# Side-chain replacements in an antibody Fv against acetolactate synthase 2 small subunit

The target was the acetolactate synthase 2 small subunit from Gammaproteobacteria.

Target sequence: MEQYQLSIKANKRPETLERILRVIRHRGFEVKSLKVEANNATFELELTLVSQRQISLLTHQLEKLFDVIEIN

Starting Fv, numbered sequentially along each chain: VH: QVQLVQSGAEVKKPGSSVKVSCKASGYTFDEYNLSWVRQAPGQGLEWIGGIEVDDGVPNYNAKFQGRVTITVDKSTTTAYMELSSLRSEDTAVYFCARHLILKRGRGMAVWGQGTTVTVSS VL: DIQMTQSPSSLSASVGDRVTITCKASQSISSFLAWYQQKPGKAPKFLIYAASSRASGVPDRFSGSGSGTDFTLTISSLQPEDFATYFCQQNYTYSLTFGQGTKLEIK

This is the structural model for those sequences.
């Protein structure tokens, strides 16, 4: 089991957070904590994730989402 | 050799619908997203929408919301764009394009040959 | 939507000239900008991504720069095959938008 810290900048649409969380669940990552700040046109997410999988498997999929701007 | 091959030209009457296909080959279909872009005669490029191929989730330009449907069939590695309630202003060349997926760079790296759709009475 | 405004709308230039085309975004898009080249009757060709990175196979005479709202495409020494229409495109937001295009013609 590995613990990961992930920062995401995304477009602020009604469905954005749900779409991000759906990908996280589908890729086998558990959300341990989530903080979301809304700025003008964007969301800034801070996540702590737990999984047996490598984080690159998740970040590659999140980068495909049209709403995801940056991942750090 | 990555290729996007589109269906042939269409002539349509106002009020009808058109469905353009885009057959992908030479890469793993669900690893990359696709967009549809059109160009009216003598005009610039206009993004119609795109699709997150893995999950089948479309995203549309608000201008076309309600008239456009973008889908994929993973078994045939083919994307579709259907535009309904056609008007003369929808006369254009319609392109499909595959996105570049890099951490810092996005753009439409591979383009289909285009499909001419003519809407006339 | 983020509006992209290109300048000039058209220009005439000679082979060997240095050409600069600008693109302005209605709000900051960081460096999420691409440039495309399009010749009549053809699909657009991918030139530049991430504001300044050349796509595969693009000659060194093409360069891009800028961040935030103001971007430029420069052709350092114009060649006969460079006469085309050039488009910028933002990919910061989910709803992608293109500039109106800049037509580059031979003088």
């Amino acid at each position: 089991m590995e613990q990961y810290q992930l920062s995401i900048k995304a477009n602020k649409r009604p469905e954005t957070l749900e779409r991000i969380l759906r990908v996280i669940r589908h890729r086998g990552f558990e959300v341990k904590s989530l903080k979301v700040e809304a700025n003008n046109a964007t969301f800034e997410l801070e996540l702590t994730l737990v999984s047996q999988r490598q984080i690159s498997l998740l970040t590659h999929q999140l980068e495909k989402l049209f709403d995801v701007i940056e991942i750090n | 050799q990555v290729q996007l091959v589109q269906s042939g030209a269409e002539v349509k009457k106002p009020g009808s619908s058109v469905k353009v296909s885009c057959k992908a080959s030479g890469y793993t279909f669900d690893e990359y997203n696709l967009s549809w872009v059109r160009q009216a005669p003598g005009q610039g490029l206009e993004w119609i929408g795109g699709i997150e191929v893995d999950d089948g989730v479309p995203n549309y330009n608000a201008k076309f919301q309600g008239r456009v449907t973008i889908t994929v069939d993973k078994s045939t590695t083919t994307a579709y764009m259907e535009l309904s309630s056609l008007r003369s202003e929808d006369t254009a060349v319609y392109f499909c394009a595959r996105h570049l997926i890099l951490k810092r760079g996005r753009g439409m790296a591979v383009w289909g040959q285009g499909t001419t759709v003519t809407v006339s009475s | 939507d983020i509006q992209m405004t290109q300048s000039p709308s058209s220009l005439s230039a000679s082979v060997g000239d240095r050409v600069t085309i600008t693109c302005k975004a209605s709000q900051s898009i960081s460096s999420f900008l691409a440039w495309y080249q399009q010749k009549p009757g053809k699909a657009p060709k991918f030139l530049i991504y991430a504001a300044s990175s050349r796509a595969s196979g693009v000659p060194d005479r093409f360069s891009g720069s800028g961040s935030g709202t103001d971007f430029t495409l420069t052709i350092s020494s114009l060649q006969p095959e460079d006469f085309a229409t050039y488009f910028c495109q933002q990919n910061y937001t989910y709803s992608l938008t293109f500039g109106q295009g800049t037509k580059l013609e031979i003088k």

All structures and binding outcomes here were predicted from modeled complexes, and none was measured.

## 1. Heavy-chain p.Glu31Leu, p.Asn33Glu and p.Asp54Glu

The prediction was that these three replacements greatly weakened binding. Heavy-chain Glu31 and Asn33 had hydrogen-bonded with target Lys64, Asn33 had touched target Phe66, and Asp54 had formed a salt bridge with target Arg27. The variant could not be placed reliably on the target, so its contacts and the responsible replacement remained unknown.

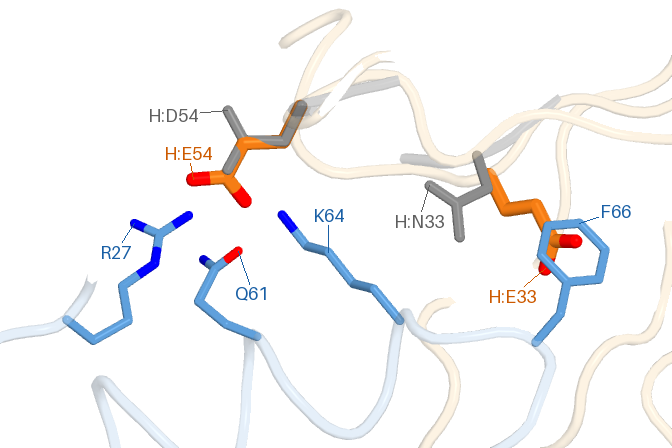
Heavy-chain p.Asp54Glu and p.Asn33Glu are laid onto the parent's pose, with old side chains gray, new ones orange, and target Arg27, Gln61, Lys64 and Phe66 blue. In every panel, a dashed line is a polar contact in that particular model; the description keeps to bonds found in a majority of the models.

## 2. Heavy-chain p.Glu52Phe

Introduced into the parent sequence, p.Glu52Phe severely compromised predicted affinity. The glutamate had rested against target Leu65 and Phe66 and hydrogen-bonded to the Phe66 backbone. No trustworthy complex emerged with phenylalanine, which cannot make that bond and may have been too bulky.

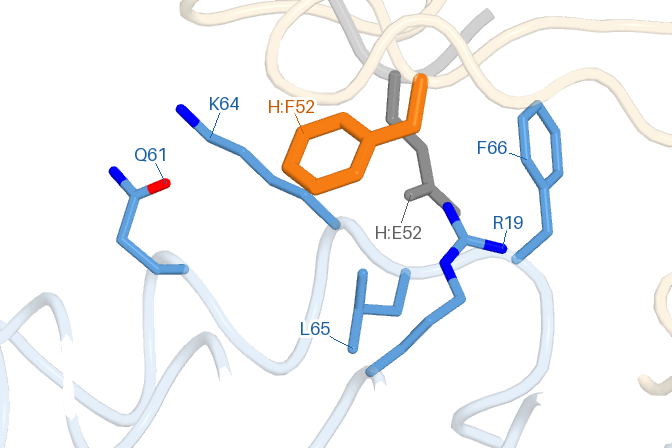
Heavy-chain p.Glu52Phe is shown with target Arg19, Lys64, Leu65 and Phe66.

## 3. Heavy-chain p.Glu52Asp and p.Asp54Glu, light-chain p.Tyr94Leu

The computed effect of these changes was a looser hold on the target. Heavy-chain Asp52 kept its target Phe66 contacts and traded Leu65 packing for an Arg19 salt bridge, while heavy-chain Glu54 lost the bridge to target Arg27. Light-chain Leu94 still reached target Asn11 and Phe66 but missed Arg13 and Asp67. Reduced packing may have contributed, though no replacement was isolated.

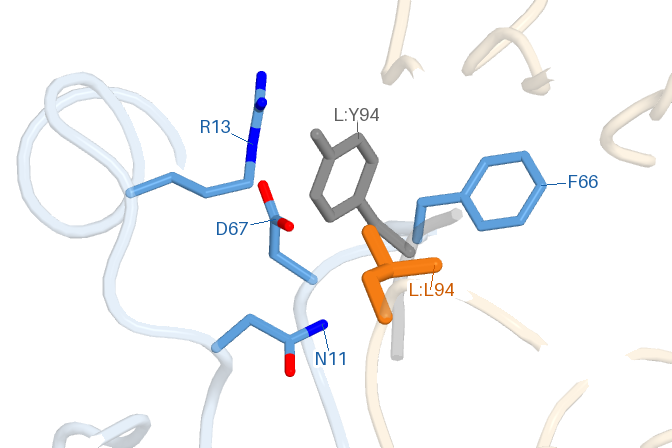
Light-chain p.Tyr94Leu is shown with target Asn11, Arg13, Phe66 and Asp67.

## 4. Heavy-chain p.Val57Tyr

The p.Val57Tyr variant was predicted to bind more strongly and became the parent sequence. Valine had only leaned on target Arg19. Tyrosine kept that contact and also reached target Glu15 on the same helix, adding packing and a hydrogen bond. Its long ring and polar tip plausibly suited this charged surface. Heavy-chain Glu52 and Asp55 gained salt bridges to target Arg19, although heavy-chain Trp47 and Asn59 each gave up a contact.

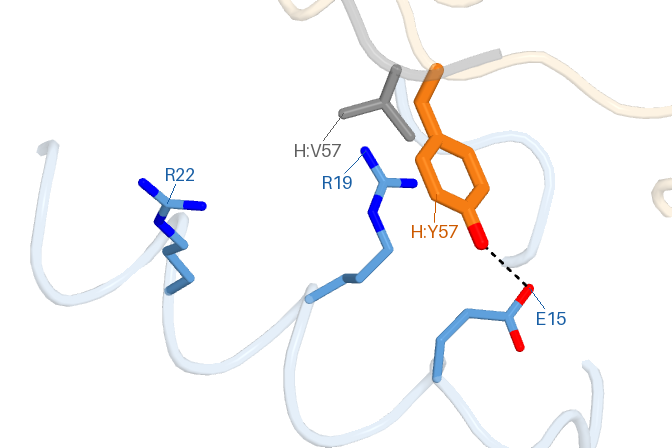
Heavy-chain p.Val57Tyr is shown with target Glu15, Arg19 and Arg22.

## 5. Light-chain p.Tyr94Asp

Set against the parent sequence, the p.Tyr94Asp variant was modeled as a much weaker binder. Tyrosine had covered target Asn11, Arg13 and Phe66 while its backbone bonded to Asn11. The variant had no dependable binding orientation, perhaps because a small carboxylate could not replace the ring's broad surface.

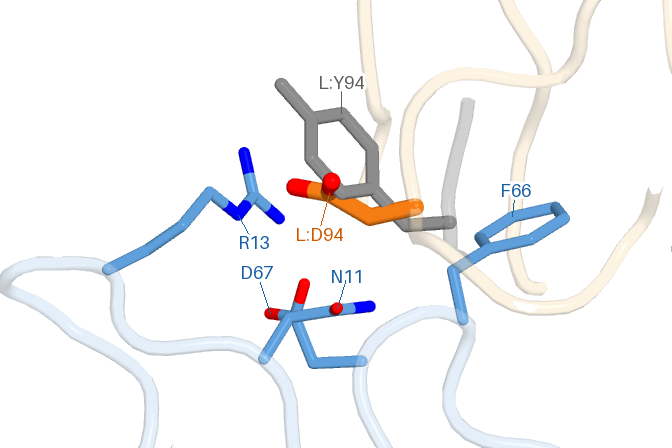
Light-chain p.Tyr94Asp is shown with target Asn11, Arg13, Phe66 and Asp67.

## 6. Heavy-chain p.Asp54Glu, light-chain p.Ser31Lys and p.Thr93Ser

With these replacements, the predicted association improved, and all three joined heavy-chain Tyr57 in the parent sequence. Heavy-chain Asp54 had paired only with target Arg27, whereas the longer glutamate reached Lys64 too. Light-chain position 31 made no lasting contact before or after, and position 93 still just grazed target Asn11.

Heavy-chain Glu31 also gained a salt bridge to target Lys64, and heavy-chain Arg106 a hydrogen bond to the target Glu63 backbone. Glu54 could not take sole credit, having also appeared in the unsuccessful variants 1 and 3.

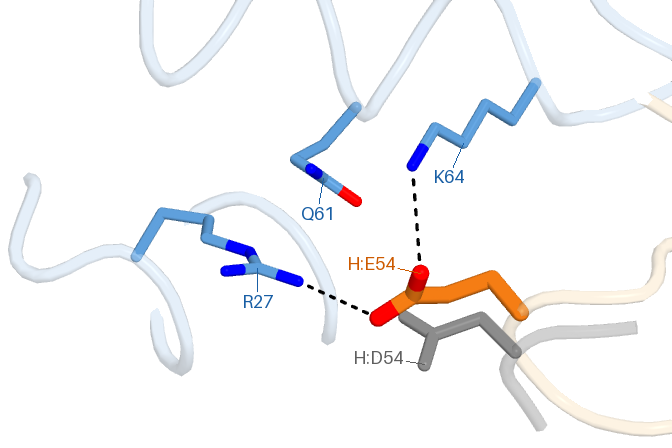
Heavy-chain p.Asp54Glu is shown with target Arg27, Gln61 and Lys64.

## 7. Light-chain p.Tyr92Asp

The prediction was that p.Tyr92Asp weakened binding sharply. Tyrosine had lain across the target strand residues Lys9, Thr42 and Ile69. Aspartate retained only the hydrogen bond from its backbone to target Asn11, suggesting that the ring's packing gave this position much of its value.

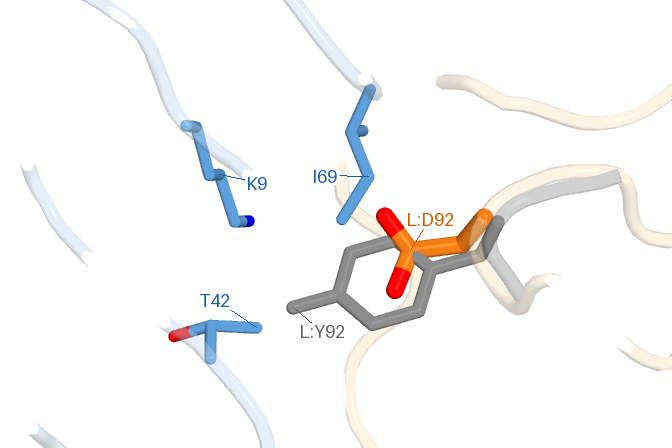
Light-chain p.Tyr92Asp is shown with target Lys9, Thr42 and Ile69.

## 8. Heavy-chain p.Tyr57Leu

Placed in the parent sequence, p.Tyr57Leu gave a far lower computed affinity. Leucine still met target Arg19 but had no hydroxyl for target Glu15. Heavy-chain Glu52 and Asp55 also lost their Arg19 salt bridges. New hydrogen bonds to that arginine from heavy-chain Asn59 and the Pro58 backbone apparently failed to compensate.

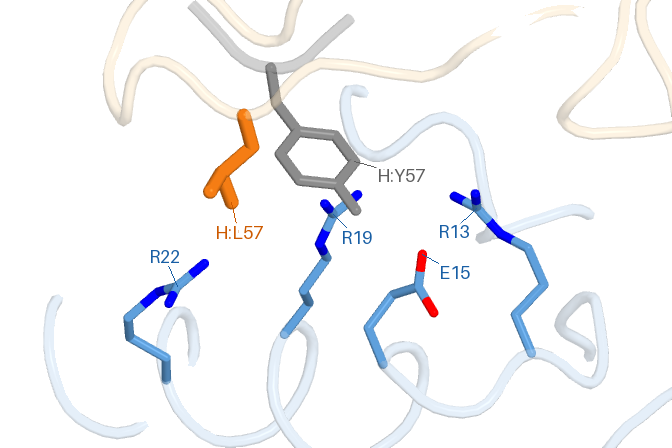
Heavy-chain p.Tyr57Leu is shown with target Arg13, Glu15, Arg19 and Arg22.

## 9. Heavy-chain p.Tyr57Ala

The modeled effect of p.Tyr57Ala was a looser grip. Alanine lost the bond to target Glu15 and scarcely reached Arg19, whose salt bridge with heavy-chain Glu52 disappeared. This again pointed to tyrosine's reach and hydroxyl, although the contacts did not explain why alanine cost less than leucine.

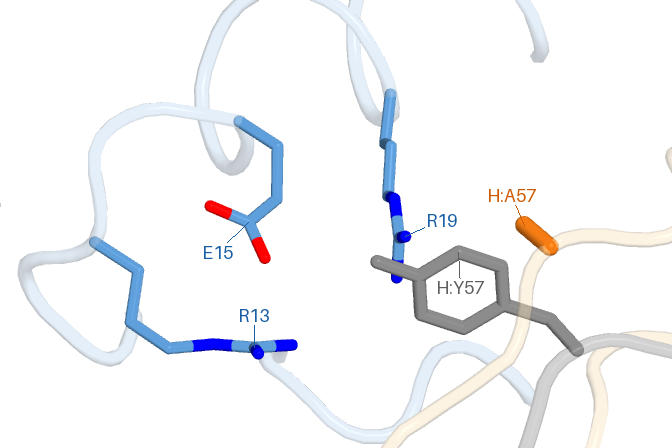
Heavy-chain p.Tyr57Ala is shown with target Arg13, Glu15 and Arg19.

## 10. Heavy-chain p.Arg106His

The p.Arg106His variant was predicted to bind less strongly. Arginine had hydrogen-bonded to the backbone of target Glu63, Leu65, Phe66 and Val68 and pressed against Phe66. Histidine made no persistent contact. Arginine's length and multiple donors probably suited the backbone carbonyls exposed where the target helix gave way to a loop.

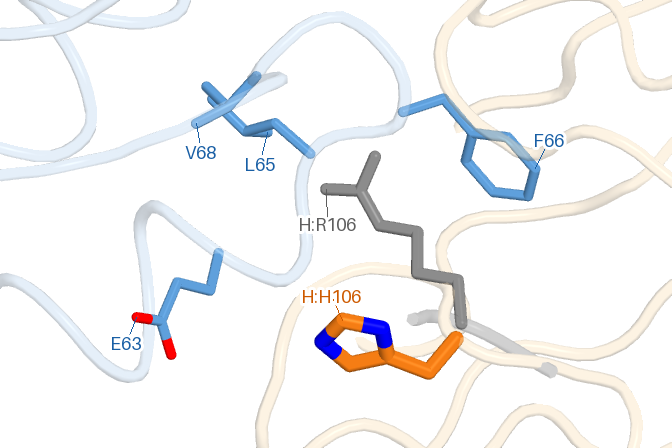
Heavy-chain p.Arg106His is shown with target Glu63, Leu65, Phe66 and Val68.

## 11. Light-chain p.Tyr94Asp

Compared with the updated parent sequence, the p.Tyr94Asp variant was again a far weaker binder in the model. This time its contacts could be read. Aspartate kept the target Asn11 contacts and formed a salt bridge with Arg13, but lost tyrosine's packing against Phe66 and Asp67 and sat near the negative charge of Asp67. Lost packing and repulsion likely outweighed the new ion pair.

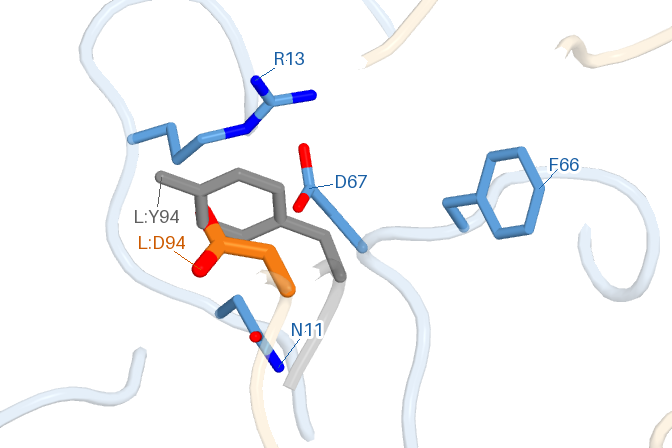
Light-chain p.Tyr94Asp appears beside target Asn11, Arg13, Phe66 and Asp67.

## 12. Heavy-chain p.Asn33Phe

With p.Asn33Phe, the computed association deteriorated greatly. Phenylalanine preserved contact with target Phe66 but lost asparagine's hydrogen bond to the target Lys64 backbone. Heavy-chain Asp30 lost its own bond to Lys64, and heavy-chain His99 left Phe66 as light-chain Leu96 met it. The larger ring may have disturbed a closely fitted polar site.

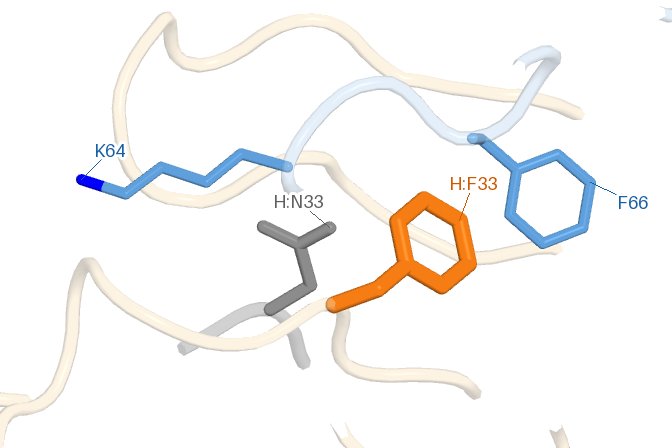
Heavy-chain p.Asn33Phe is shown with target Lys64 and Phe66.

## 13. Heavy-chain p.Asn59Trp

Modeling suggested that p.Asn59Trp weakened binding. Both side chains touched target Phe66, but only asparagine hydrogen-bonded to target Arg13. Heavy-chain Asn33 also lost its Phe66 contact. As at heavy-chain position 33, aromatic bulk seemed a poor exchange for a well-placed amide.

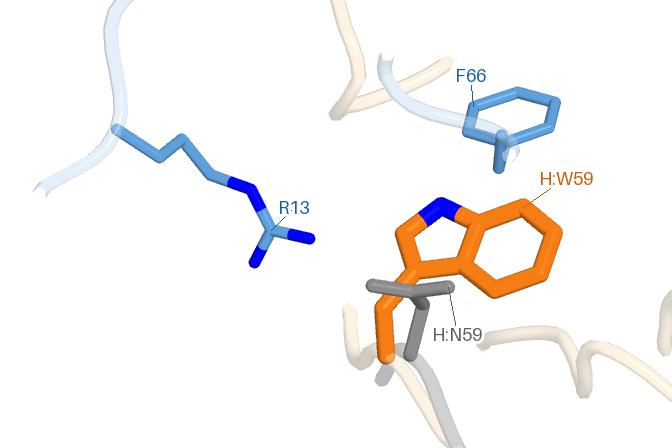
Heavy-chain p.Asn59Trp is shown with target Arg13 and Phe66.

## 14. Heavy-chain p.Glu54Asp and p.Tyr57Ala, light-chain p.Lys31Ser

Introduced together, these replacements severely reduced predicted affinity. Heavy-chain Asp54 paired with target Arg27 but missed Lys64, and heavy-chain Ala57 lost target Glu15 and only brushed Arg19. Light-chain residue 31 still had no stable partner. The drop exceeded that of p.Tyr57Ala alone, suggesting that one or both reversions added to the cost.

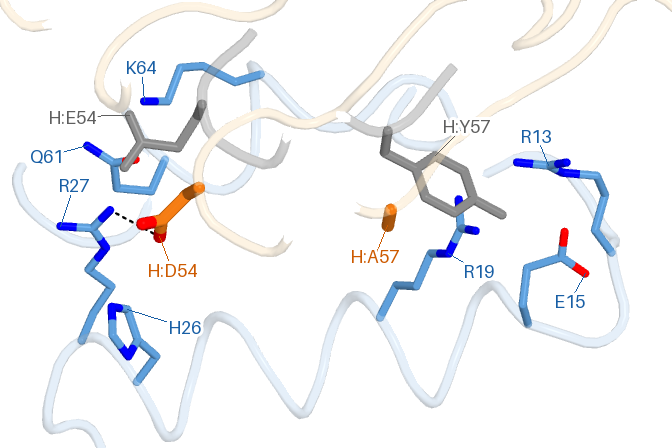
Heavy-chain p.Glu54Asp and p.Tyr57Ala are shown with target Glu15, Arg19, Arg27 and Lys64.

## 15. Heavy-chain p.Glu54Asp and p.Tyr57Val, light-chain p.Ser93Thr

These three reversions loosened the Fv's predicted hold. Here heavy-chain Asp54 bridged both target Arg27 and Lys64, so glutamate's length was not essential for that pairing. Light-chain Thr93, like serine, only skimmed target Asn11. Heavy-chain Val57 kept the target Arg19 contact but lacked the Glu15 bond, a plausible but unisolated cause of the decline.

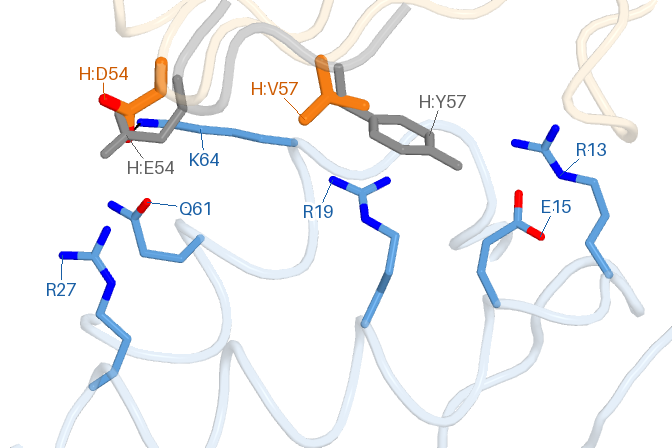
Heavy-chain p.Glu54Asp and p.Tyr57Val are shown with target Glu15, Arg19, Arg27 and Lys64.

## 16. Light-chain p.Phe32Thr, p.Tyr92Asn and p.Tyr94Arg

This variant was predicted to bind far less strongly. Light-chain Thr32 lost phenylalanine's contacts with target Ile69 and Glu70, and light-chain Asn92 kept only a glancing touch on Ile69. Light-chain Arg94 rested on target Asn11 but brought positive charge close to Arg13. Removing three rings probably stripped away much of the light chain's packing, though their shares could not be separated.

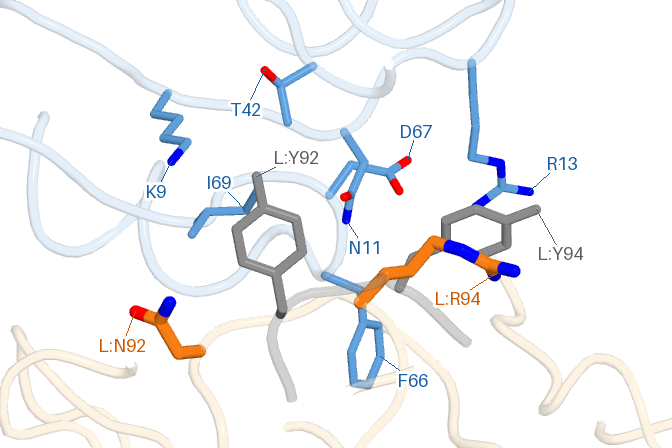
Light-chain p.Tyr94Arg and p.Tyr92Asn are shown with target Lys9, Asn11, Arg13, Phe66 and Ile69.

## 17. Heavy-chain p.Glu52Gly, p.Lys103Arg and p.Arg106Lys

Set against the parent sequence, this variant was computed to be a much weaker binder. Heavy-chain Arg103 added a hydrogen bond to target His60 and a salt bridge to Glu63. However, heavy-chain Gly52 and Lys106 made only marginal contacts, forfeiting their predecessors' bonds to the target backbone and the bridge from position 52 to target Arg19. Those losses likely dominated, and positive charge alone did not preserve the contacts at position 106.

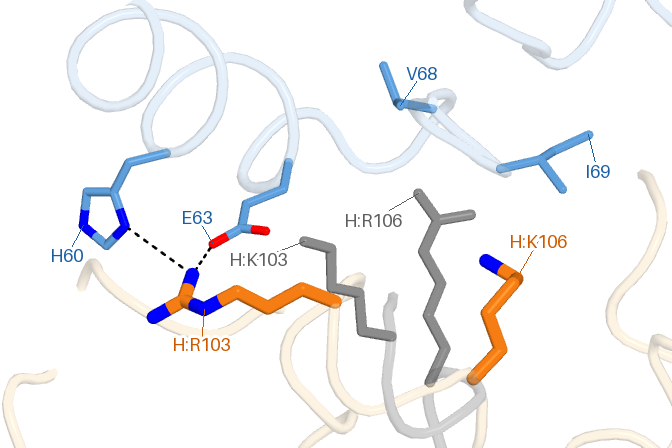
Heavy-chain p.Arg106Lys and p.Lys103Arg are shown with target His60, Glu63, Val68 and Ile69, with the parent laid onto the variant's pose.

## 18. Heavy-chain p.Glu54Trp

With p.Glu54Trp, the modeled association held about steady, and the parent sequence was kept. Tryptophan exchanged the salt bridges to target Arg27 and Lys64 for packing against Val23 and Lys64. Nonpolar contact apparently made up for the ion pairs, whose net benefit is often limited by the cost of shedding water.

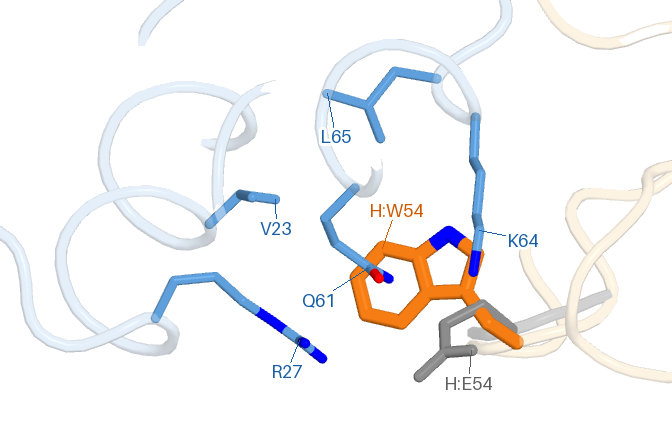
Heavy-chain p.Glu54Trp is shown with target Val23, Arg27 and Lys64.

## The resulting Fv

Variant 6 was the best overall, with predicted binding far better than that of the starting Fv. It carried heavy-chain p.Asp54Glu and p.Val57Tyr and light-chain p.Ser31Lys and p.Thr93Ser, and its interface was modeled with confidence.

Final sequence: VH: QVQLVQSGAEVKKPGSSVKVSCKASGYTFDEYNLSWVRQAPGQGLEWIGGIEVEDGYPNYNAKFQGRVTITVDKSTTTAYMELSSLRSEDTAVYFCARHLILKRGRGMAVWGQGTTVTVSS VL: DIQMTQSPSSLSASVGDRVTITCKASQSISKFLAWYQQKPGKAPKFLIYAASSRASGVPDRFSGSGSGTDFTLTISSLQPEDFATYFCQQNYSYSLTFGQGTKLEIK

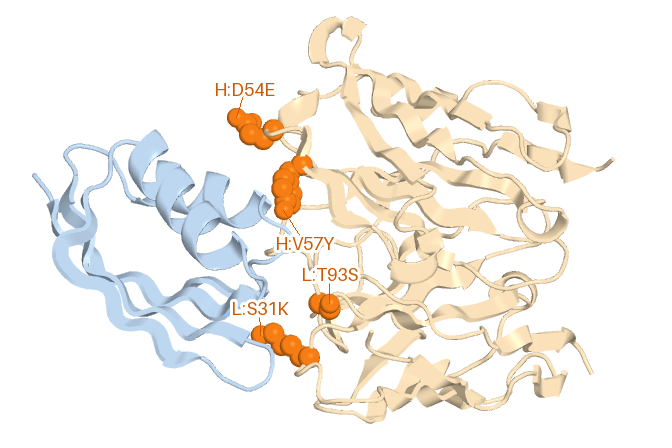
The whole final complex is shown with the target pale blue, the Fv pale orange and the side chains that differ from the start as orange spheres.

## What the predictions favored

In the heavy chain, the predictions favored polar side chains that both packed around target Phe66 and made hydrogen bonds: Asn33, Glu52 and Arg106 to the target backbone, and Asn59 to target Arg13. Tyrosine was the best residue tried at heavy-chain position 57, where it spanned target Glu15 and Arg19. Acidic heavy-chain residues 31, 52, 54 and 55 complemented target Arg19, Arg22, Arg27 and Lys64, although position 54 also accepted tryptophan.

In the light chain, they favored aromatic rings over the target's strands and loops. The evidence was clearest for Tyr92 and Tyr94, since Phe32 was only replaced in combination.

The modeled outcomes argued against bulky aromatics at heavy-chain positions 33, 52 and 59, aliphatic residues at 57, and shorter side chains at 106. They also disfavored charged replacements for the two light-chain tyrosines, even when a new salt bridge formed.